The target was an HTH iclR-type domain-containing protein from Halobacteria.

Target sequence: MTRSATTTPDVSLPTDLDSARAKLVFLYLAAADGATADDLRDDLAVTKGTVLSITGTLRERGYLERRDGRYELA

Starting nanobody, numbered sequentially along the chain: QVQLQESGGGLVQAGGSLRLSCAASGYSIKPLVVGWYRQAPGKEREFVAAINQYGDTEYADSVKGRFTISRDNAKNTVYLQMNSLKPEDTAVYYCAAEDFDVPGYEYWGQGTQVTVSS

Co-folded model of the target and the binder:
Amino acid sequence: MTRSATTTPDVSLPTDLDSARAKLVFLYLAAADGATADDLRDDLAVTKGTVLSITGTLRERGYLERRDGRYELA
Amino acid sequence: QVQLQESGGGLVQAGGSLRLSCAASGYSIKPLVVGWYRQAPGKEREFVAAINQYGDTEYADSVKGRFTISRDNAKNTVYLQMNSLKPEDTAVYYCAAEDFDVPGYEYWGQGTQVTVSS
């Protein structure tokens, strides 16, 4: 077996995410290797206000970091 | 229900400054994301700035470095400090609040006019 069976890594959702949009943002960041607020707004069809709310919760819980306007899983 | 009232708009010369206020009543802004949007004549409403309950901020590229959003939970108020104003900043400015627990559920103010003369 020369090819990885997991070329797209399995992503385990934190059990304390209680909104579909929070889960979606988490999964998006896992797949995209980071994103800006504009990326999240455009690709997930949410407002920047909603992005800021969700990413704030994810940062508070230790699931992501923000550097220079870019969000990445911690 | 949150009720929002903007104030602080007016006429200002280019290069000048204004501070807009968004006073909330009927509910605490502490758990809310509050933002500013603007609409110029003949244009679509556009995002300007937002601040969440943890103090994180986002700005439109066109205002970065010139505008600062802040919150004062004790006064139940959010501010937009606008410096180095340009005629292109002329618009009606709206305050909007979003409850994290109900994504997409937004409360809007009536708007305040900002006019920047050359």
């Amino acid at each position: 077996m020369t090819r990885s069976a997991t070329t797209t890594p399995d992503v385990s959702l934190p059990t304390d995410l209680d909104s579909a949009r929070a889960k979606l943002v988490f999964l998006y960041l896992a797949a995209a290797d980071g994103a800006t607020a504009d990326d999240l707004r455009d690709d997930l069809a949410v407002t920047k206000g909603t992005v800021l709310s969700i990413t704030g919760t994810l940062r508070e819980r230790g699931y992501l970091e923000r550097r220079d306007g870019r969000y990445e899983l911690a | 229900q949150v009720q929002l009232q903007e104030s602080g708009g007016g006429l200002v010369q280019a290069g000048g400054s204004l501070r807009l206020s968004c006073a909330a009543s009927g509910y605490s802004i502490k758990p809310l994301v509050v933002g500013w949007y603007r609409q110029a004549p003949g244009k679509e409403r556009e995002f300007v700035a937002a601040i969440n309950q943890y103090g994180d901020t986002e700005y439109a590229d066109s205002v970065k470095g010139r505008f600062t959003i802040s919150r004062d939970n004790a006064k139940n108020t959010v501010y937009l400090q606008m410096n180095s104003l340009k005629p292109e900043d002329t618009a009606v400015y709206y305050c909007a609040a979003e409850d994290f627990d109900v994504p997409g559920y937004e409360y809007w103010g009536q708007g305040t006019q900002v006019t920047v003369s050359s």

All structures and outcomes described here were computed, not measured.

## Design 1: E98S+F100Q

E98S+F100Q removed a charge and an aromatic ring from CDR3 of the starting binder, which had no reliable pose from which to read contacts. Under these changes, predicted affinity hardly moved. The pose remained uncertain, and the starting design was retained.

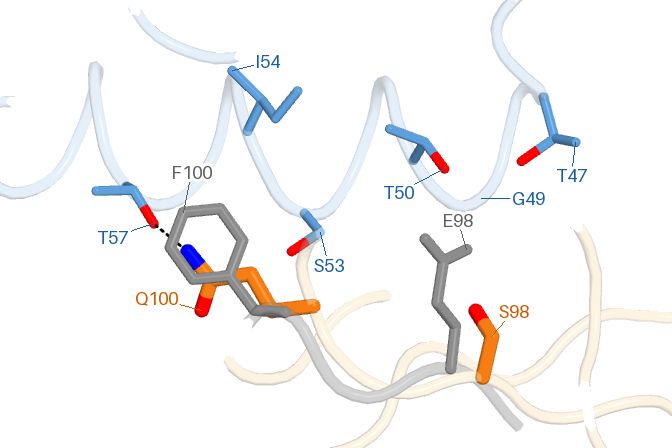
E98S+F100Q near target T50, S53 and I54, with old side chains gray, new ones orange and target residues blue. Dashes in these pictures mark polar contacts in a single prediction; some don't hold up in repeat predictions, and the text doesn't count them.

## Design 2: V33A+D56F+F100L

V33A+D56F+F100L altered all three CDRs at positions with no established partners. With these changes introduced, the predicted verdict for binding was impairment. No dependable pose emerged to explain the loss, and they were dropped.

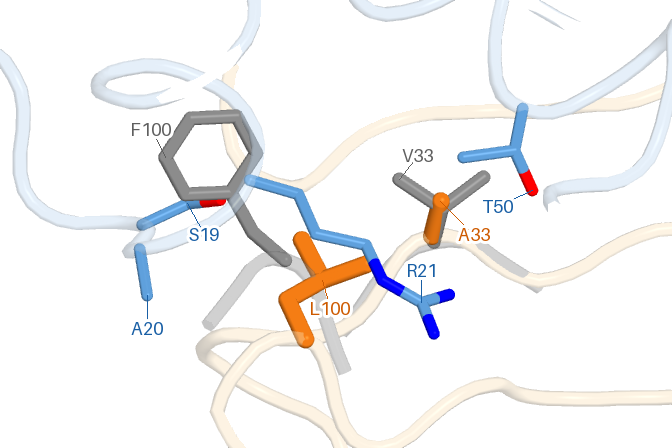
V33A and F100L near target S19, R21 and T50, with the old binder overlaid on the new pose.

## Design 3: E58R

E58R reversed the charge of a CDR2 residue whose contacts were unknown. Against the target, this form was predicted to perform on a par with the starting design. Its placement was also unresolved, and E58 stayed.

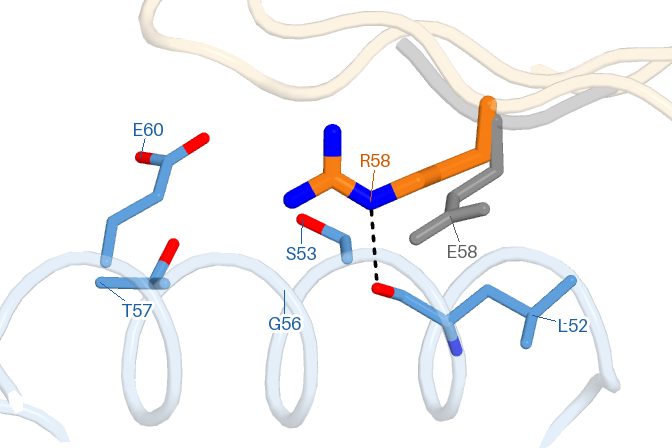
E58R near target S53, T57 and E60, with the old binder overlaid on the new pose.

## Design 4: N52M+Y59Q

N52M+Y59Q replaced an amide and an aromatic side chain in CDR2, neither with known contacts. As a variant of the starting design, it was a weaker predicted binder. Without a trustworthy pose the cause was unclear, and neither change was kept.

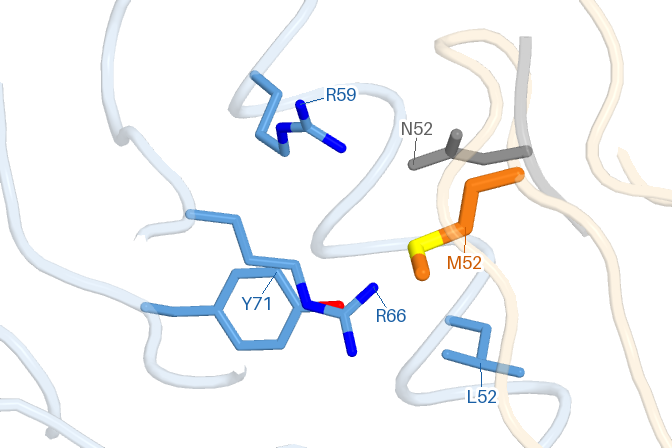
N52M near target L52, R59 and R66, with the old binder overlaid on the new pose.

## Design 5: Q53N

Q53N shortened a CDR2 amide whose partners were undefined. In short, the prediction was better binding, making this the best design so far. A credible pose appeared, with binder N53 resting against target G56 and hydrogen-bonding to target E60. The shorter side chain may have fitted more closely against this helix, where glycine leaves room.

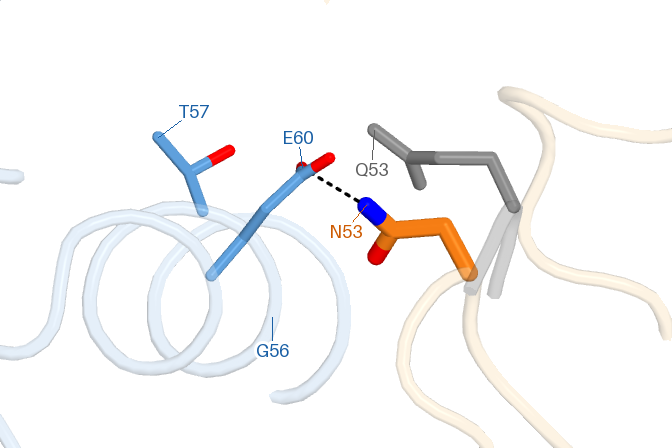
Q53N beside target G56, T57 and E60.

## Design 6: D56F

D56F replaced a CDR2 aspartate that lay against target R59 and R66 and formed salt bridges with them. Under this change, predicted affinity moved downward, and D56 was retained. The pose became uncertain, plausibly because a neutral ring could not supply the charge that paired with the arginines.

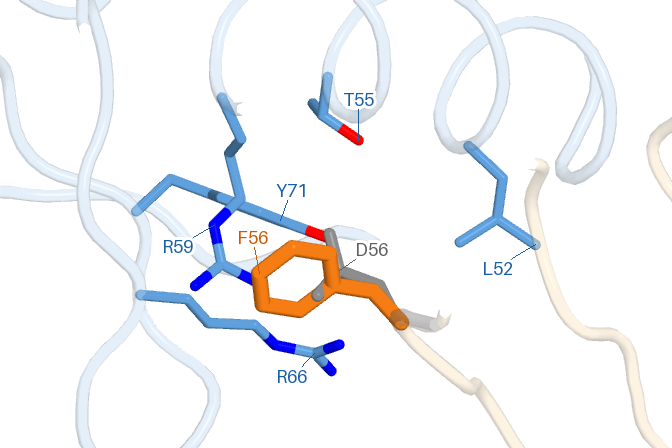
D56F near target R59 and R66, with the variant overlaid on the earlier design's pose.

## Design 7: D56E

D56E lengthened the same partner of target R59 and R66 while preserving its charge. With glutamate introduced, the computed verdict was impaired binding, and the change was discarded. The binder again lacked a reliable placement, suggesting that the site depended on aspartate's short reach as well as its charge.

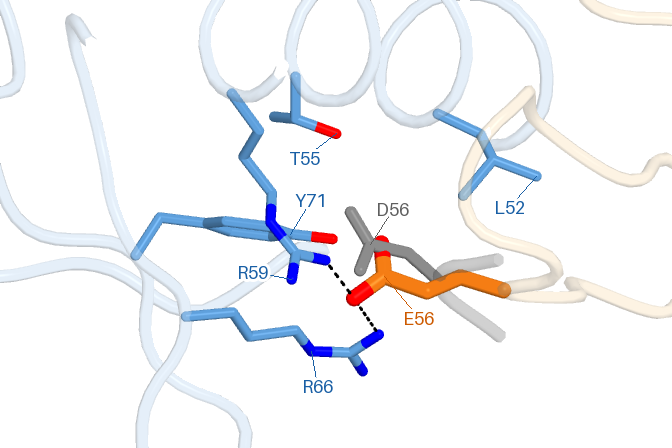
D56E near target R59, R66 and Y71.

## Design 8: D56F+F100L

D56F+F100L replaced the arginine-paired aspartate together with CDR3 F100, which contacted target T50, S53 and I54. This form was predicted to perform worse than the best design so far and was set aside. Its pose was unresolved. Because D56F alone had been harmful, the effect of leucine could not be separated.

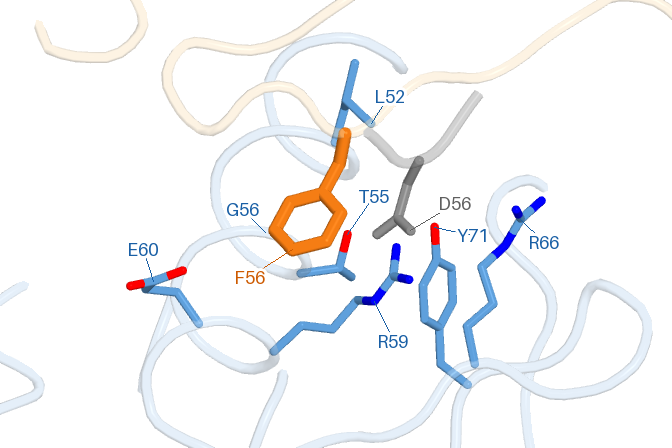
D56F near target R59, E60 and R66.

## Design 9: V34I+D56F+F100L

V34I+D56F+F100L combined the same pair with enlargement of CDR1 V34, which had no persistent target contact. As a variant of the best design so far, it was a weaker predicted binder and was not kept. No convincing pose returned, so the extra methyl group apparently could not offset the other changes.

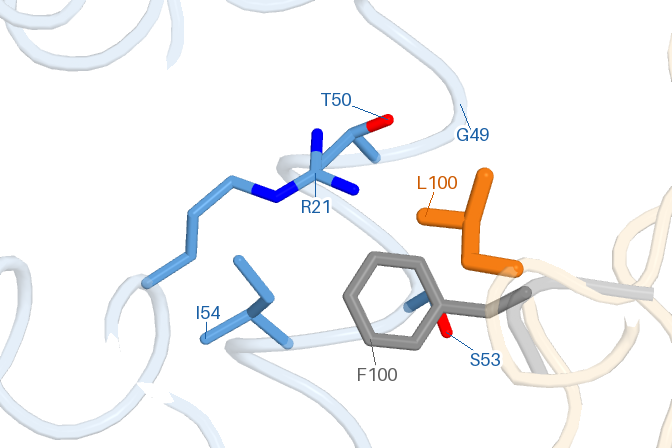
F100L near target T50, S53 and I54, with the variant overlaid on the earlier design's pose.

## Design 10: N52Q

N52Q extended a CDR2 residue that touched target L52 and hydrogen-bonded to its backbone. The prediction, in brief, was worse binding, so N52 stayed. The variant could not be placed reliably. A backbone partner has little freedom to adjust, and the longer amide may have overshot it.

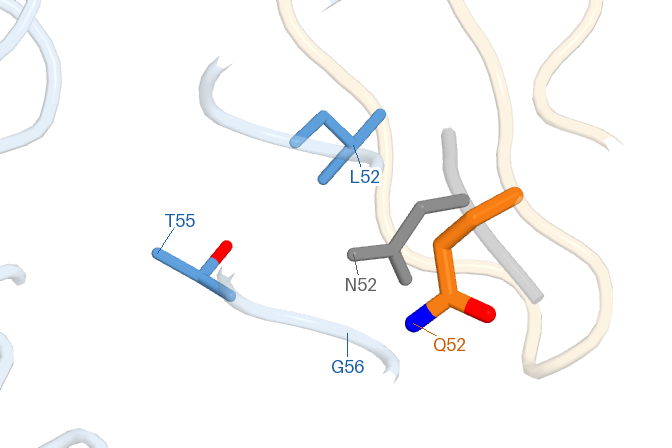
N52Q near target L52, T55 and G56.

## Design 11: V33A+G55D

V33A+G55D trimmed CDR1 V33, which sat against target L52 and S53, and added an acid at CDR2 G55, which had no lasting contact. Under these changes, predicted affinity moved upward, and both joined Q53N in the best design so far.

Binder A33 touched only target S53, and D55 found no steady partner. Elsewhere, binder Y54 gained contact with target G56 and a hydrogen bond to the target E60 backbone, while binder D101 formed a salt bridge with target R61. Binder D56 stopped packing against target R59 but kept the salt bridge, and binder T57 lost its backbone hydrogen bond to target R66. The loops may have resettled along the helix, though neither change could be credited alone.

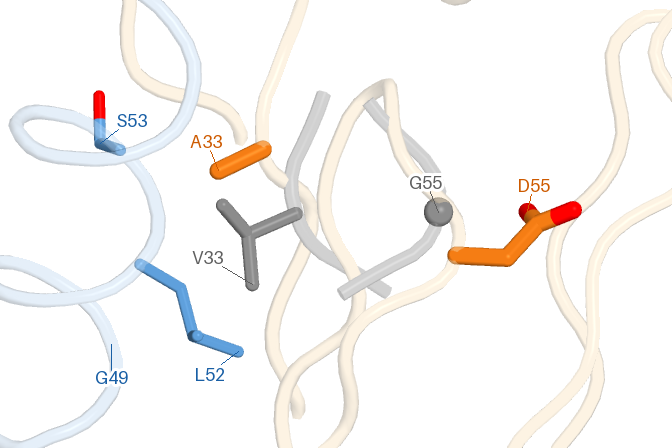
V33A+G55D, shown with target G49, L52 and S53.

## Design 12: D56F+F100L+D101T

D56F+F100L+D101T removed the acid paired with target R59 and R66, the ring against target S53 and I54, and the acid paired with target R61. With all three introduced, the predicted verdict was severe impairment, and none was retained. The pose was no longer dependable, probably in part because the arginines had lost their charge partners.

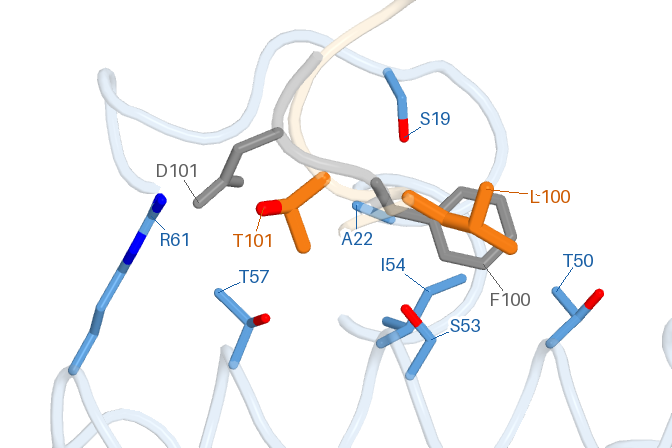
F100L and D101T near target S53, I54 and R61.

## Design 13: I51P+D99E+F100D

I51P+D99E+F100D changed binder I51 and D99, which only grazed target L52 and S53 respectively, and F100, which lay against target S53 and I54. This form was predicted to perform far worse than the best design so far and was dropped. It had no settled pose. Proline may have distorted the strand entering CDR2, and aspartate may have been poorly suited to the nonpolar target I54.

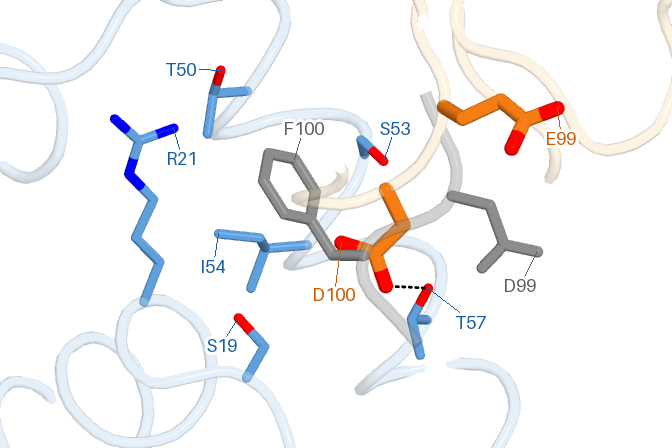
D99E and F100D near target T50, S53 and I54.

## Design 14: E58D

E58D shortened a CDR2 acid that contacted target A37, K48 and L52, formed salt bridges with target K48 and R66, and sat near the like-charged target D38. This variant was a weaker predicted binder than the best design so far and was not adopted. Binder D58 still engaged target K48 but no longer reached A37, L52 or R66. The shorter chain seemingly gave up favorable contacts in this setting without escaping target D38.

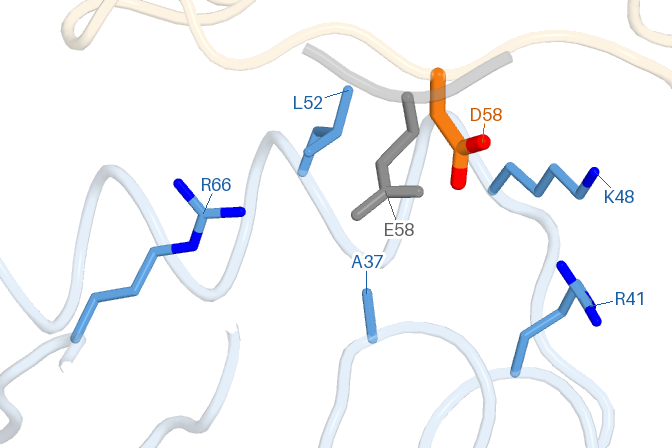
E58D near target A37, K48, L52 and R66.

## Design 15: E98R

E98R reversed the charge of a CDR3 residue that brushed target G49, T50 and S53. In short, binding was predicted to worsen, and E98 stayed. Binder R98 hydrogen-bonded to target T50, but binder Y54 lost contact with target G56, and binder E58 lost its salt bridge to target R66. Accommodating the long arginine may have shifted the binder at CDR2's expense.

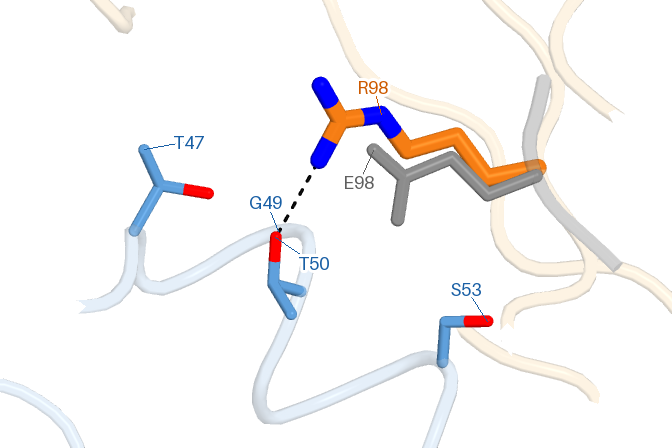
E98R near target G49, T50 and S53.

## Design 16: N53H+Y54V+E58D

N53H+Y54V+E58D reworked CDR2. Binder N53 had touched target G56, while Y54 lay against target G56, R59 and E60 and hydrogen-bonded to the R59 and E60 backbone. Binder E58 had bridged target K48 and R66 and touched A37 and L52. Under these changes, predicted affinity moved sharply upward, and all three were carried forward.

Binder H53 covered target G56 and T57 and hydrogen-bonded to E60. Binder V54 kept contact with target G56 and E60, and binder D58 paired with target K48 and touched L52. Binder Y37 gained a hydrogen bond to the target G49 backbone, binder T57 regained its bond to target R66, and binder E98 settled against target S53, although binder D101 lost its bridge to target R61. Since E58D alone had hurt, the gain probably arose from histidine's broader contact, valine's smaller bulk, or the combination.

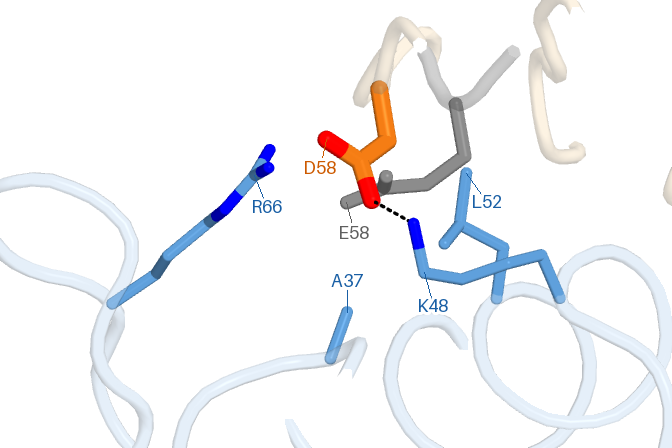
E58D near target K48, L52 and R66.

## Design 17: A33V+H53N+E106Q

A33V+H53N+E106Q enlarged the alanine against target S53, removed the ring contacting target G56, T57 and E60, and neutralized a CDR3 acid that touched and hydrogen-bonded to target T47. With these introduced, the predicted verdict was a large impairment, and they were discarded.

Binder V33 touched target G49, L52 and S53, N53 kept target G56 and E60 but lost T57, and Q106 had no stable partner. Binder Y37, V54 and D58 also lost their interactions with target G49, G56 and L52, respectively. Valine at position 33 may have propped the surfaces apart, but the changes were not tested separately.

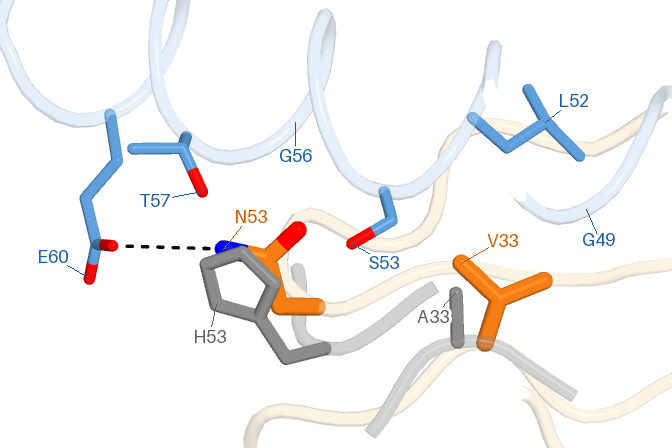
A33V and H53N near target L52, S53, T57 and E60.

## What the predictions favored

Design 16 was the best overall, with far better predicted binding than the start and a moderately confident interface. It carried V33A+Q53H+Y54V+G55D+E58D.

Final sequence: QVQLQESGGGLVQAGGSLRLSCAASGYSIKPLAVGWYRQAPGKEREFVAAINHVDDTDYADSVKGRFTISRDNAKNTVYLQMNSLKPEDTAVYYCAAEDFDVPGYEYWGQGTQVTVSS

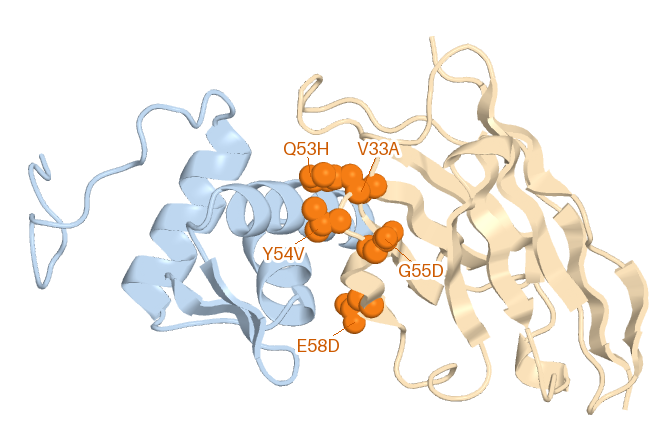
The final complex, with the target pale blue, the binder pale orange and side chains differing from the start as orange spheres.

The predictions favored a close fit along the target helix from K48 to R61, with acids facing its basic residues. CDR2 carried much of the interface: asparagine at 52 for the target L52 backbone, aspartate at 56 for target R59, and an acid at 58 for target K48, its preferred length possibly depending on its neighbors. Histidine at 53 and valine at 54 suited the surface around target G56 and E60, and a small residue at 33 suited target S53, although these were favored only within combined changes.

The best model also placed the aromatic binder F100 against target A22, I54 and T57, and binder E98 and E106 in hydrogen bonds with target T50 and T47. Framework Y37 and F47 contacted target T47 and K48, respectively. The predictions disfavored lengthening binder N52 or D56, putting phenylalanine at 56, and placing arginine at 98. Once a pose had formed, every combination that replaced F100 also fared worse, though that position was never changed alone.